The target is a DUF2835 domain-containing protein from a Cellvibrionales bacterium.
Target sequence: MVNKLTETDGVAEQYIVELAISKQELLKYYRGAASQISAVATDGQTILFPVTAIQPFVTHEGVFGRFQLQVNSQGRLLKISLQ
Starting binder, a minibinder: SNEKLDLKELLEKALSEQDLGDLIGIASLLMGDSPSEIVKKIENMTKEEFIEFMDKLKEEIKKWGKEEGDEELAKALIKRVDEIKEKFKKYVAQ

Co-folded model of the target and the binder:
Amino acid sequence: MVNKLTETDGVAEQYIVELAISKQELLKYYRGAASQISAVATDGQTILFPVTAIQPFVTHEGVFGRFQLQVNSQGRLLKISLQ
Amino acid sequence: SNEKLDLKELLEKALSEQDLGDLIGIASLLMGDSPSEIVKKIENMTKEEFIEFMDKLKEEIKKWGKEEGDEELAKALIKRVDEIKEKFKKYVAQ
């Protein structure tokens, strides 16, 4: 049975990150210098994910909160949600 | 091809996801609207109104840089918005 080879790549890992990105820090991303954010998860692992992923959570003060990241087996971000 | 094309469709063809994300993010942070409000405003603009919106955003960035004392970052952000504006204008001029 080889159905695992044909399955859509699903959630393989979940991480919790606490983000505290000020307005000024966030604007530095938007100047086009970097397309990814680096954050340390609660388990100590460094996670890279696209700046575009946090857009729904931007306020006039920046991006703050505790976020759950769901990634596939290849480390690709599938979902980010405010916890 | 014609002037009645939905701006949203035109933006998706003319600009990358990163271009749009940067523009919406800067606008949200400096103009006080949420990202979803910015998107709704843009979707209701004409091409000419969108160009004017980007020009207004550059003015807001300049004001912000002076008030915060960070004119170097303001200059870089203005340059980014200008790059997006010129990319959009080049696409629609064909």
């Amino acid at each position: 049975m080889v159905n695992k080879l044909t399955e859509t790549d699903g959630v393989a890992e979940q991480y919790i990150v606490e983000l505290a990105i000020s307005k000024q820090e966030l604007l530095k991303y938007y100047r086009g210098a970097a397309s990814q954010i680096s954050a340390v998860a609660t388990d100590g692992q460094t996670i890279l994910f696209p700046v575009t992923a946090i857009q729904p959570f931007v306020t006039h003060e920046g991006v703050f909160g505790r976020f759950q990241l769901q990634v596939n087996s290849q480390g690709r971000l599938l979902k980010i949600s405010l916890q | 091809s014609n002037e009645k094309l939905d701006l949203k469709e035109l933006l998706e063809k003319a600009l990358s996801e990163q271009d749009l994300g940067d523009l919406i993010g800067i606008a949200s942070l400096l103009m006080g609207d949420s990202p979803s409000e910015i998107v709704k405003k843009i979707e209701n603009m004409t091409k000419e109104e969108f160009i004017e919106f980007m020009d207004k955003l550059k003015e807001e960035i300049k004001k912000w840089g002076k008030e915060e004392g960070d004119e170097e970052l303001a200059k870089a952000l203005i340059k980014r918005v200008d790059e997006i504006k010129e990319k959009f204008k080049k696409y629609v001029a064909q």
The structures and the effects on binding given here are all computed, resting on how a structure prediction model judged each interface, and none has been measured.

Q: The starting design serves as the first working design, meaning the best so far. Take the substitutions L30Y/L73M/R80Q. In the binder, Leu30 (helix 2) only grazes the target's Leu27, Leu73 (helix 5) packs on Leu27 and Lys28, and Arg80 (helix 5) lies against Arg31. Might this variant be expected to bind the target more poorly?

A: Yes, much poorer binding is predicted, and the working design stays as it was. The model finds no placement of this candidate it can trust, so there are no new contacts to read. Tyr30 is bulkier than leucine and may crowd helix 2, but the three changes cannot be separated.

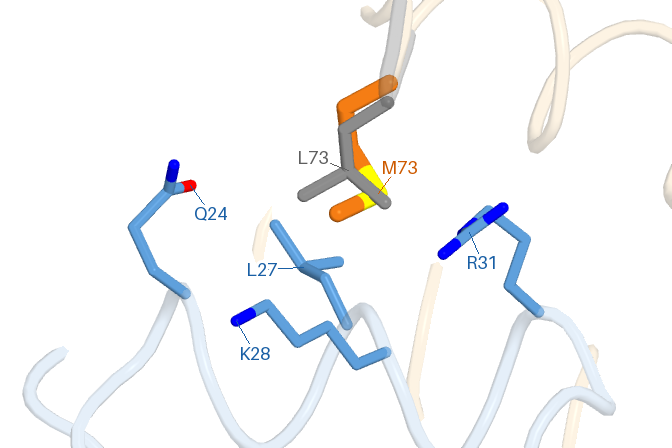
Close-up of L73M near the target's Gln24, Leu27, Lys28 and Arg31, with the old side chain gray, the new one orange and the target's residues blue. Dashes in these pictures mark polar contacts in a single prediction; only those that persist from model to model count as bonds in the text.

Q: The next candidate carries Q18E/I24V/G25D, all in helix 2. Gln18 lightly touches the target's Ala34, Ser35 and Thr52, Ile24 packs on Gln55, and Gly25 brushes Tyr30. Classify the predicted effect on interface affinity: enhancing, neutral, or detrimental?

A: Neutral, by prediction, and the working design is kept. Glu18 now packs on Ala33 and Ala34 and hydrogen-bonds to the backbone of Ala34, while Asp25 hydrogen-bonds to Tyr30 and Gln55. Against that, Val24 has no steady contact, Ile26 loses Leu27 and Pro35 loses Gln55. The new polar contacts probably offset the lost nonpolar ones.

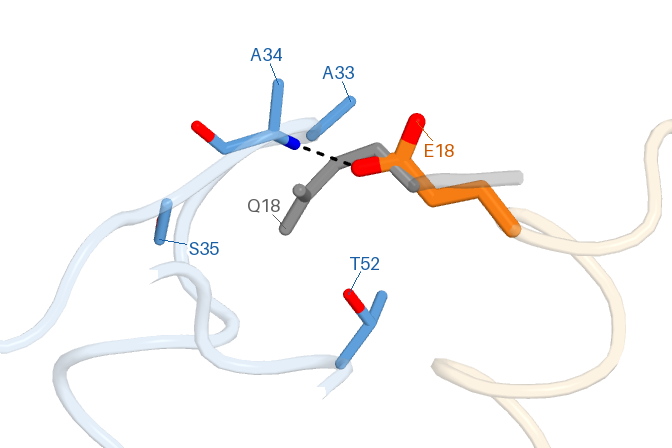
Close-up of Q18E near the target's Ala33, Ala34, Ser35 and Thr52.

Q: Suppose D22N/G25E/R80K were present. Asp22 (helix 2) packs on the target's Tyr30, Gly25 grazes the same tyrosine, and Arg80 lies against Arg31. Would this binder be predicted to become a poorer binder of the target?

A: Yes, a far poorer one, so the working design does not change. The model cannot settle on a binding position. Glu25 is much larger than glycine and may not fit, though the trio leaves the blame unassigned. Lys80 keeps arginine's positive charge, so loss of charge there cannot be the cause.

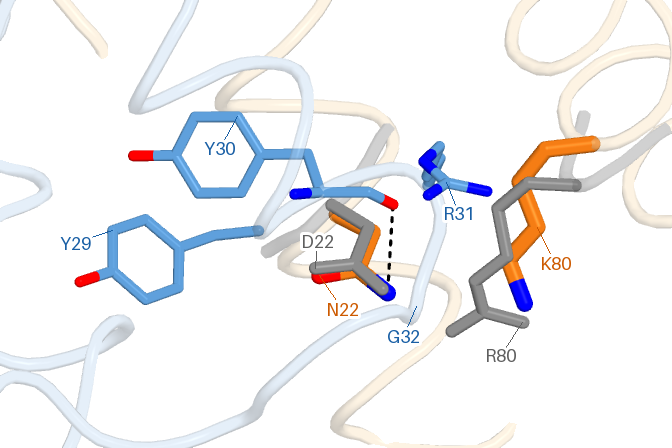
Close-up of D22N and R80K near the target's Tyr29, Tyr30, Arg31 and Gly32.

Q: Weaker or stronger, by prediction: the binder with G21A/A76K? Gly21 (helix 2) lightly touches the target's Tyr30 and Gln55, and Ala76 (helix 5) packs on Arg31.

A: Neither; the two are predicted to be about level, and the working design is retained. The backbone of Ala21 hydrogen-bonds to Gln55, Leu73 reaches Arg31, and Arg80 reaches Gly32. Lys76 still packs on Arg31 but sets one positive charge beside another, a likely cost that may cancel the gains.

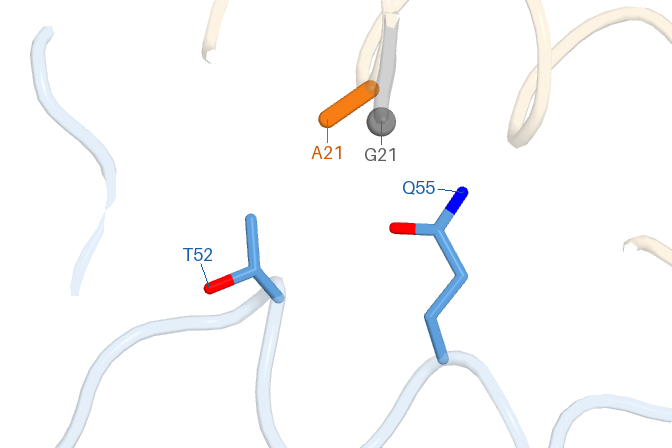
Close-up of G21A near the target's Thr52 and Gln55.

Q: Imagine a version of this binder that differs from the working design only by R80E. Arg80, in helix 5, packs on the target's Arg31. How would its predicted affinity for the target compare?

A: Much lower than the working design's, so arginine stays. No dependable pose emerges. With a single substitution, the predicted loss belongs to this position. Simple charge pairing does not explain it, since a negative glutamate near Arg31 might be expected to attract.

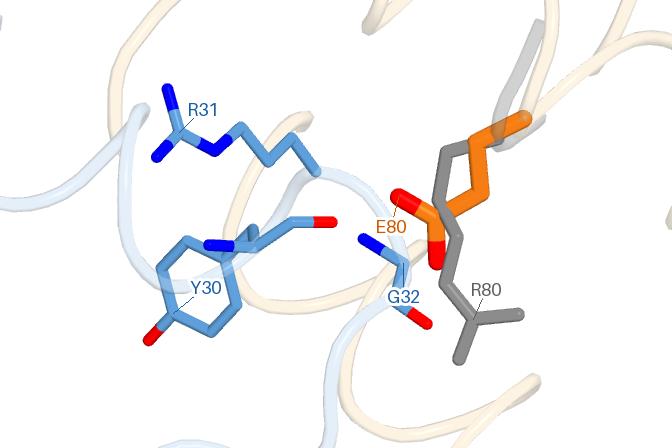
Close-up of R80E near the target's Tyr30, Arg31 and Gly32.

Q: Now G21Q/L29V/L73W. Gly21 grazes the target's Tyr30 and Gln55. Leu29 (helix 2) hydrogen-bonds through its backbone to Lys23 and packs on Lys23, Leu26, Leu27, Tyr30, Val58 and His60. Leu73 packs on Leu27 and Lys28. With respect to the target, is this variant predicted to bind more tightly than the working design?

A: No; binding is predicted to be far weaker, and the candidate is dropped. The model offers no convincing interface. Gln21 and Trp73 are both larger than the residues they replace, so crowding is plausible, but nothing here isolates it.

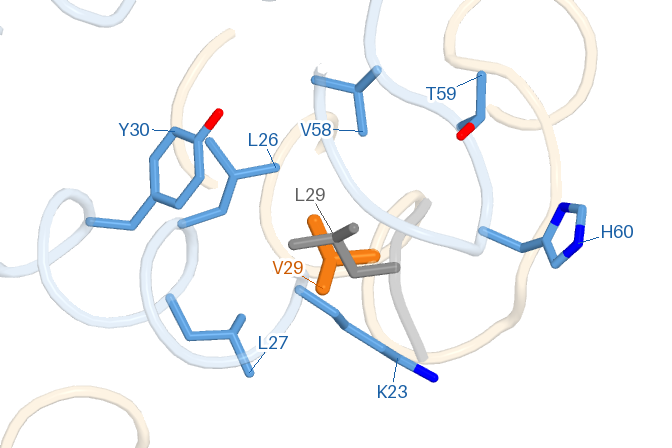
Close-up of L29V near the target's Lys23, Leu26, Leu27, Tyr30, Val58, Thr59 and His60.

Q: L29R/L30P/L73T alters the same broad Leu29 contact, Leu30's light touch on the target's Leu27, and Leu73's packing on Leu27 and Lys28. Might this variant be expected to bind the target more poorly?

A: Yes, far poorer binding is predicted, and the working design stands. Its position on the target cannot be modelled with confidence. Proline tends to disrupt a helix and Arg29 puts a charge where an oily side chain sat; either could contribute.

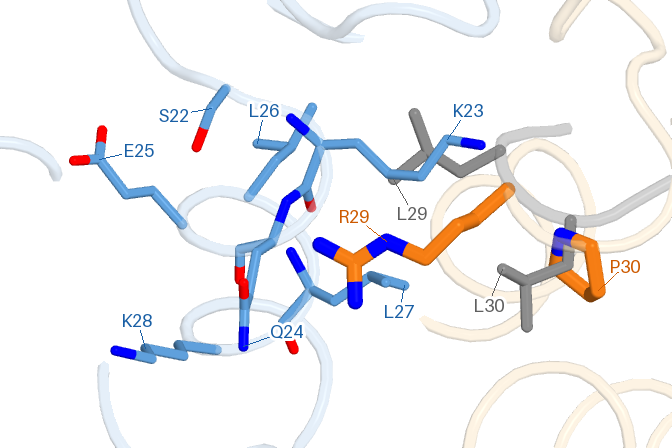
Close-up of L29R and L30P, with the variant laid onto the earlier design's pose, near the target's Lys23, Leu26 and Leu27.

Q: G21A/G25S/S28V makes three changes along helix 2. Gly21 lightly touches the target's Tyr30 and Gln55, Gly25 touches Tyr30, and Ser28 touches Val58. Classify the predicted effect on interface affinity: enhancing, neutral, or detrimental?

A: Enhancing, by prediction, and all three substitutions join the working design. Ala21 packs on Thr52 and Gln55, Ser25 packs on and hydrogen-bonds to Tyr30, and Val28 packs on Val58 and Thr59. Leu29's backbone also bonds to His60, though Ile26 loses Leu27, Pro35 loses Gln55 and Arg80 loses its firm hold on Arg31. Nonpolar Val28 probably suits Val58 better than serine does, but the credit is shared.

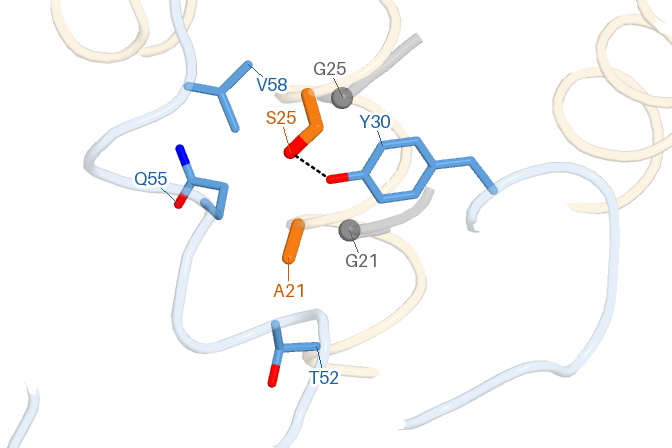
Close-up of G21A and G25S near the target's Tyr30, Thr52, Gln55 and Val58.

Q: Suppose I24Y/S25L/I26V were present. In the working design, Ile24 packs on the target's Gln55, Ser25 packs on and hydrogen-bonds to Tyr30, and Ile26 packs on Tyr30. Would this binder be predicted to become a poorer binder of the target?

A: Yes, a much poorer one, and nothing is carried forward. The model no longer places the binder reliably. Leu25 cannot make serine's side-chain hydrogen bond, which may matter, but the other two changes cloud the reading.

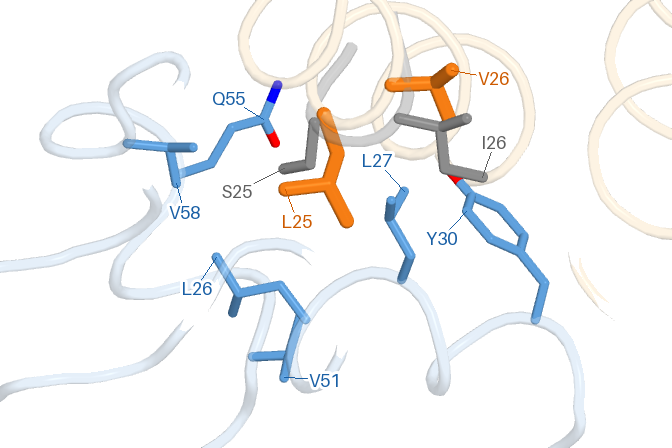
Close-up of S25L and I26V near the target's Leu26, Leu27, Tyr30, Val51, Gln55 and Val58.

Q: Weaker or stronger, by prediction: the binder with D82N? Asp82 sits in helix 5 and has no steady contact with the target.

A: Neither; affinity is predicted to be about the same, and the working design keeps its aspartate. Asn82 makes no steady contact either, so losing the negative charge here probably matters little.

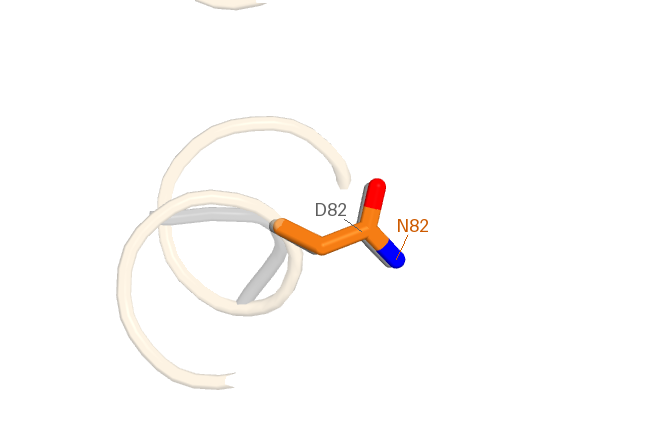
Close-up of D82N, where no target residue is close enough to be drawn.

Q: Imagine a version of this binder that differs from the working design only by A21L/V28R/D70A. Ala21 packs on the target's Thr52 and Gln55, Val28 packs on Val58 and Thr59, and Asp70, in a loop, has no steady contact. How would its predicted affinity compare?

A: Far lower than the working design's, which remains in place. No interface is predicted with confidence. Arg28 would bring a charge to nonpolar Val58, a likely mismatch, though bulkier Leu21 could also be at fault.

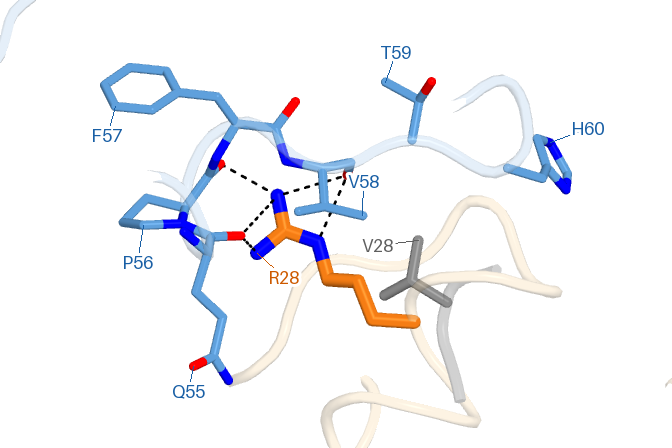
Close-up of V28R near the target's Gln55, Pro56, Phe57, Val58, Thr59 and His60.

Q: Next is S25A/R80F. Ser25 packs on and hydrogen-bonds to the target's Tyr30, while Arg80 now only skims Tyr30, Arg31 and Gly32. With respect to the target, is this variant predicted to bind more tightly than the working design?

A: No; binding is predicted to be weaker, and both original residues stay. Ala25 still packs on Tyr30 but lacks the hydrogen bond, a likely part of the loss. Phe80 packs on Arg31, Ile26 gains Leu27 and Trp64 gains Lys23, yet Ala21 loses Thr52 and Gln55, and Ile24 loses Gln55.

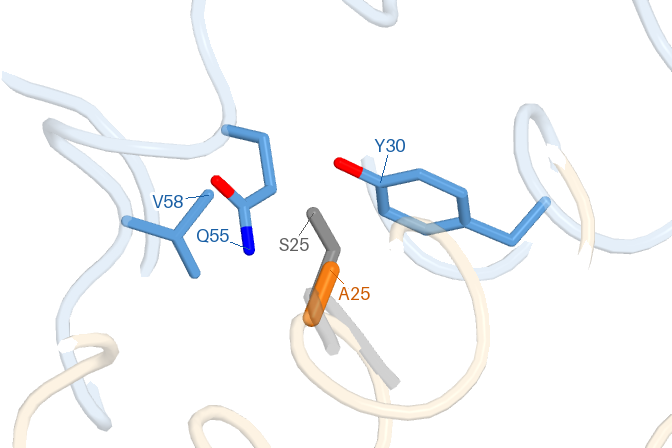
Close-up of S25A near the target's Tyr30, Gln55 and Val58.

Q: I24V/V28L changes two nonpolar residues of helix 2 for others. Ile24 packs on the target's Gln55, and Val28 on Val58 and Thr59. Might this variant be expected to bind the target more poorly?

A: Yes, poorer binding is predicted, and the working design is unchanged. Val24 barely reaches Gln55, probably because it is smaller than isoleucine. Leu28 keeps Val58 but not Thr59. Elsewhere Arg80 gains Ala33, while Ala21 loses Gln55 and Leu77 loses Arg31.

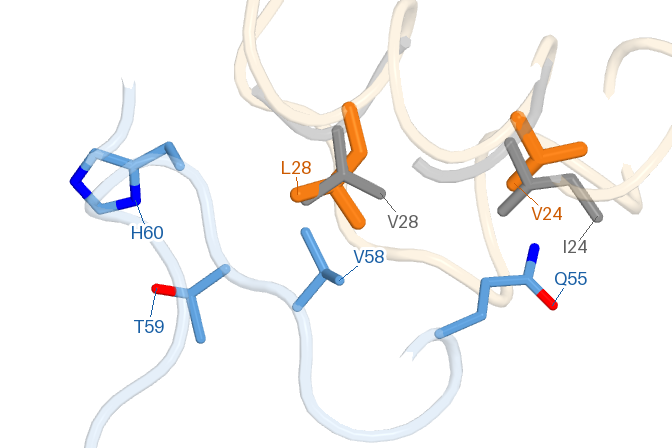
Close-up of V28L and I24V near the target's Gln55, Val58, Thr59 and His60.

Q: I24Q/I26D puts polar side chains in place of two oily ones: Ile24, which packs on the target's Gln55, and Ile26, which packs on Tyr30. Classify the predicted effect on interface affinity: enhancing, neutral, or detrimental?

A: Detrimental, and strongly so by prediction; both isoleucines stay. The model gives no pose worth trusting. Losing nonpolar surface, and adding a charge at Asp26, is the likely trouble, with the two shares unknown.

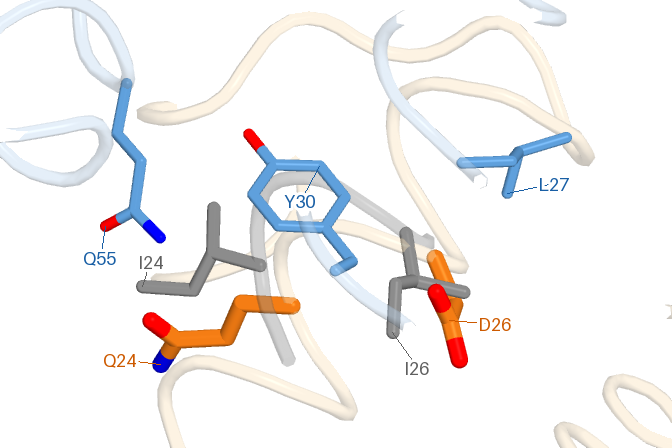
Close-up of I26D and I24Q near the target's Leu27, Tyr30 and Gln55.

Q: Suppose S25L were present on its own. Ser25 packs on and hydrogen-bonds to the target's Tyr30. Would this binder be predicted to become a poorer binder of the target?

A: Yes, a far poorer one, so serine is kept. Leu25 still packs on Tyr30, but serine's hydrogen bond is gone, which probably hurts. Asp22 gains a hydrogen bond to Tyr30, evidently not enough to compensate, while Leu29 loses Tyr30 and Leu77 loses Arg31.

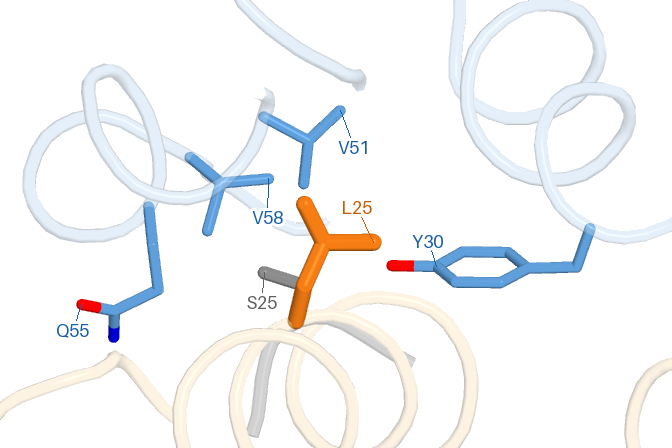
Close-up of S25L near the target's Tyr30, Val51, Gln55 and Val58.

Q: Weaker or stronger, by prediction: the binder with V28A? Val28 packs on the target's Val58 and Thr59.

A: Weaker, by a wide margin, and valine stays. Ala28 makes only slight contact with Val58, Thr59 and His60, probably because its side chain is too small to cover them. Ile26 gains Leu27, but Gln18 loses Thr52, Ala21 loses Gln55 and Leu30 loses Leu27.

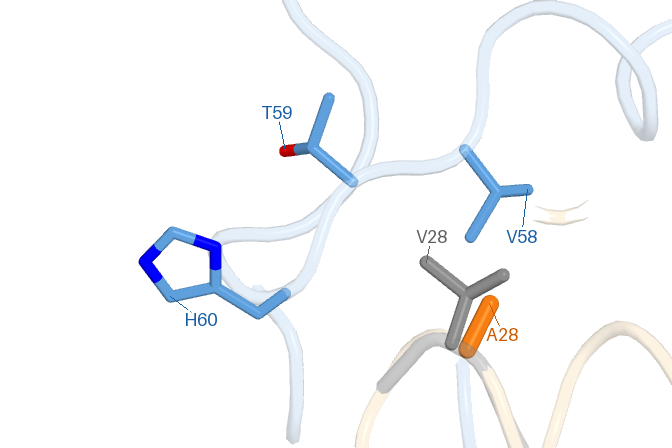
Close-up of V28A near the target's Val58, Thr59 and His60.

Q: Imagine a version of this binder that differs from the working design only by L29A. Leu29's backbone hydrogen-bonds to the target's Lys23 and His60, and its side chain packs on Lys23, Leu26, Leu27, Tyr30 and Val58. How would its predicted affinity compare?

A: Higher than the working design's, and Ala29 is carried forward. Both backbone hydrogen bonds survive, but the side chain now packs only on Leu27. Ile26 gains Leu27 and Arg80 gains Ala33, while Leu77 loses Arg31. These contacts do not clearly explain the improvement.

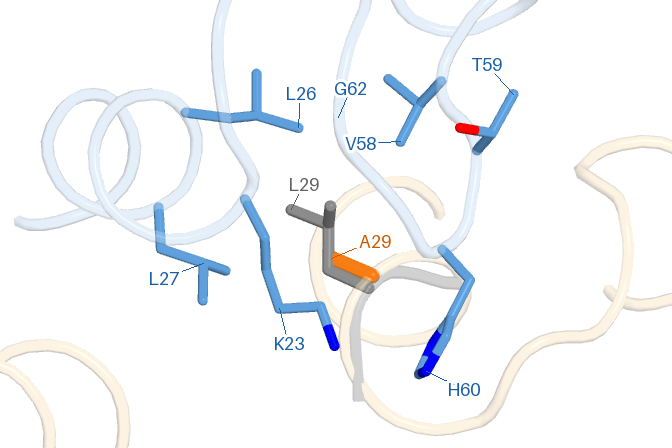
Close-up of L29A near the target's Lys23, Leu26, Leu27, Val58, Thr59, His60 and Gly62.

Q: L30M/L73I swaps nonpolar residues in two helices. Leu30 packs on the target's Leu27, and Leu73 on Leu27, Lys28 and Arg31. With respect to the target, is this variant predicted to bind more tightly than the working design?

A: Yes, tighter binding is predicted, and both substitutions are adopted. Met30 still packs on Leu27, Ile73 keeps only Lys28, and Ile26 loses Leu27. The contacts shrink rather than grow, so they do not account for the gain, nor can it be divided between the two.

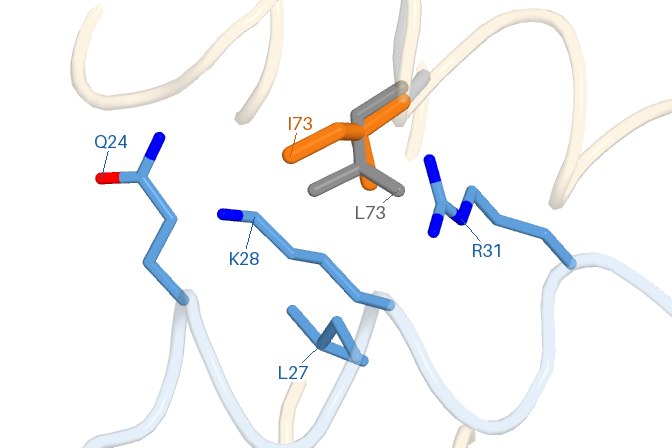
Close-up of L73I near the target's Gln24, Leu27, Lys28 and Arg31.

This last candidate is the best design overall, predicted to bind far better than the starting one. It carries G21A/G25S/S28V/L29A/L30M/L73I.
Final binder: SNEKLDLKELLEKALSEQDLADLISIAVAMMGDSPSEIVKKIENMTKEEFIEFMDKLKEEIKKWGKEEGDEEIAKALIKRVDEIKEKFKKYVAQ

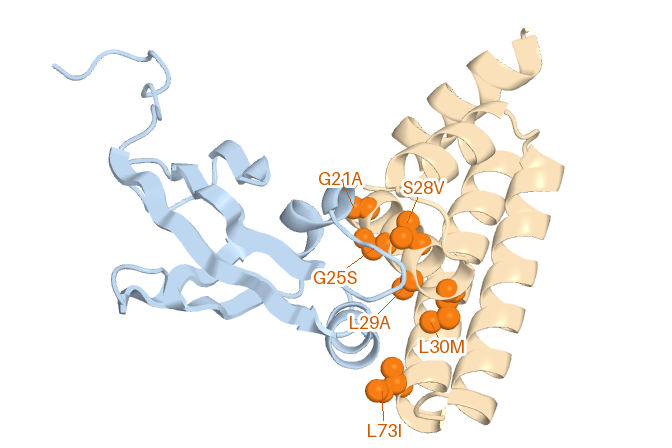
The whole final complex, with the target pale blue, the binder pale orange, and the side chains that differ from the start shown as orange spheres.

What does this target want from a binder? The predictions favor a helix 2 that is mostly nonpolar, with small residues at certain points. Position 28 is clearest: valine covers the target's Val58 and Thr59, alanine alone is far worse, and leucine and arginine appear only in losing combinations. Position 25 favors serine, which hydrogen-bonds to Tyr30; leucine alone is far worse, and alanine loses in company.

Keep isoleucine at 24 and 26, facing Gln55 and Tyr30. Valine at 24 ranges from neutral to worse in combinations, and the polar pair fails. Small alanine suits 21, facing Thr52 and Gln55, though it was never tested alone. At 29, alanine is favored on its own evidence, with the backbone holding Lys23 and His60. Methionine at 30 and isoleucine at 73 are favored only as a pair.

In helix 5, keep Arg80 near Gly32 and Ala33: glutamate alone is strongly disfavored, and no replacement tried there helps, even in combination. A lysine at 76 brings like charge to Arg31 without predicted benefit. Position 82, away from the target, offers little to gain. Above all, avoid bulk at 25 and charge at 28, though the case against charge comes from a combined change.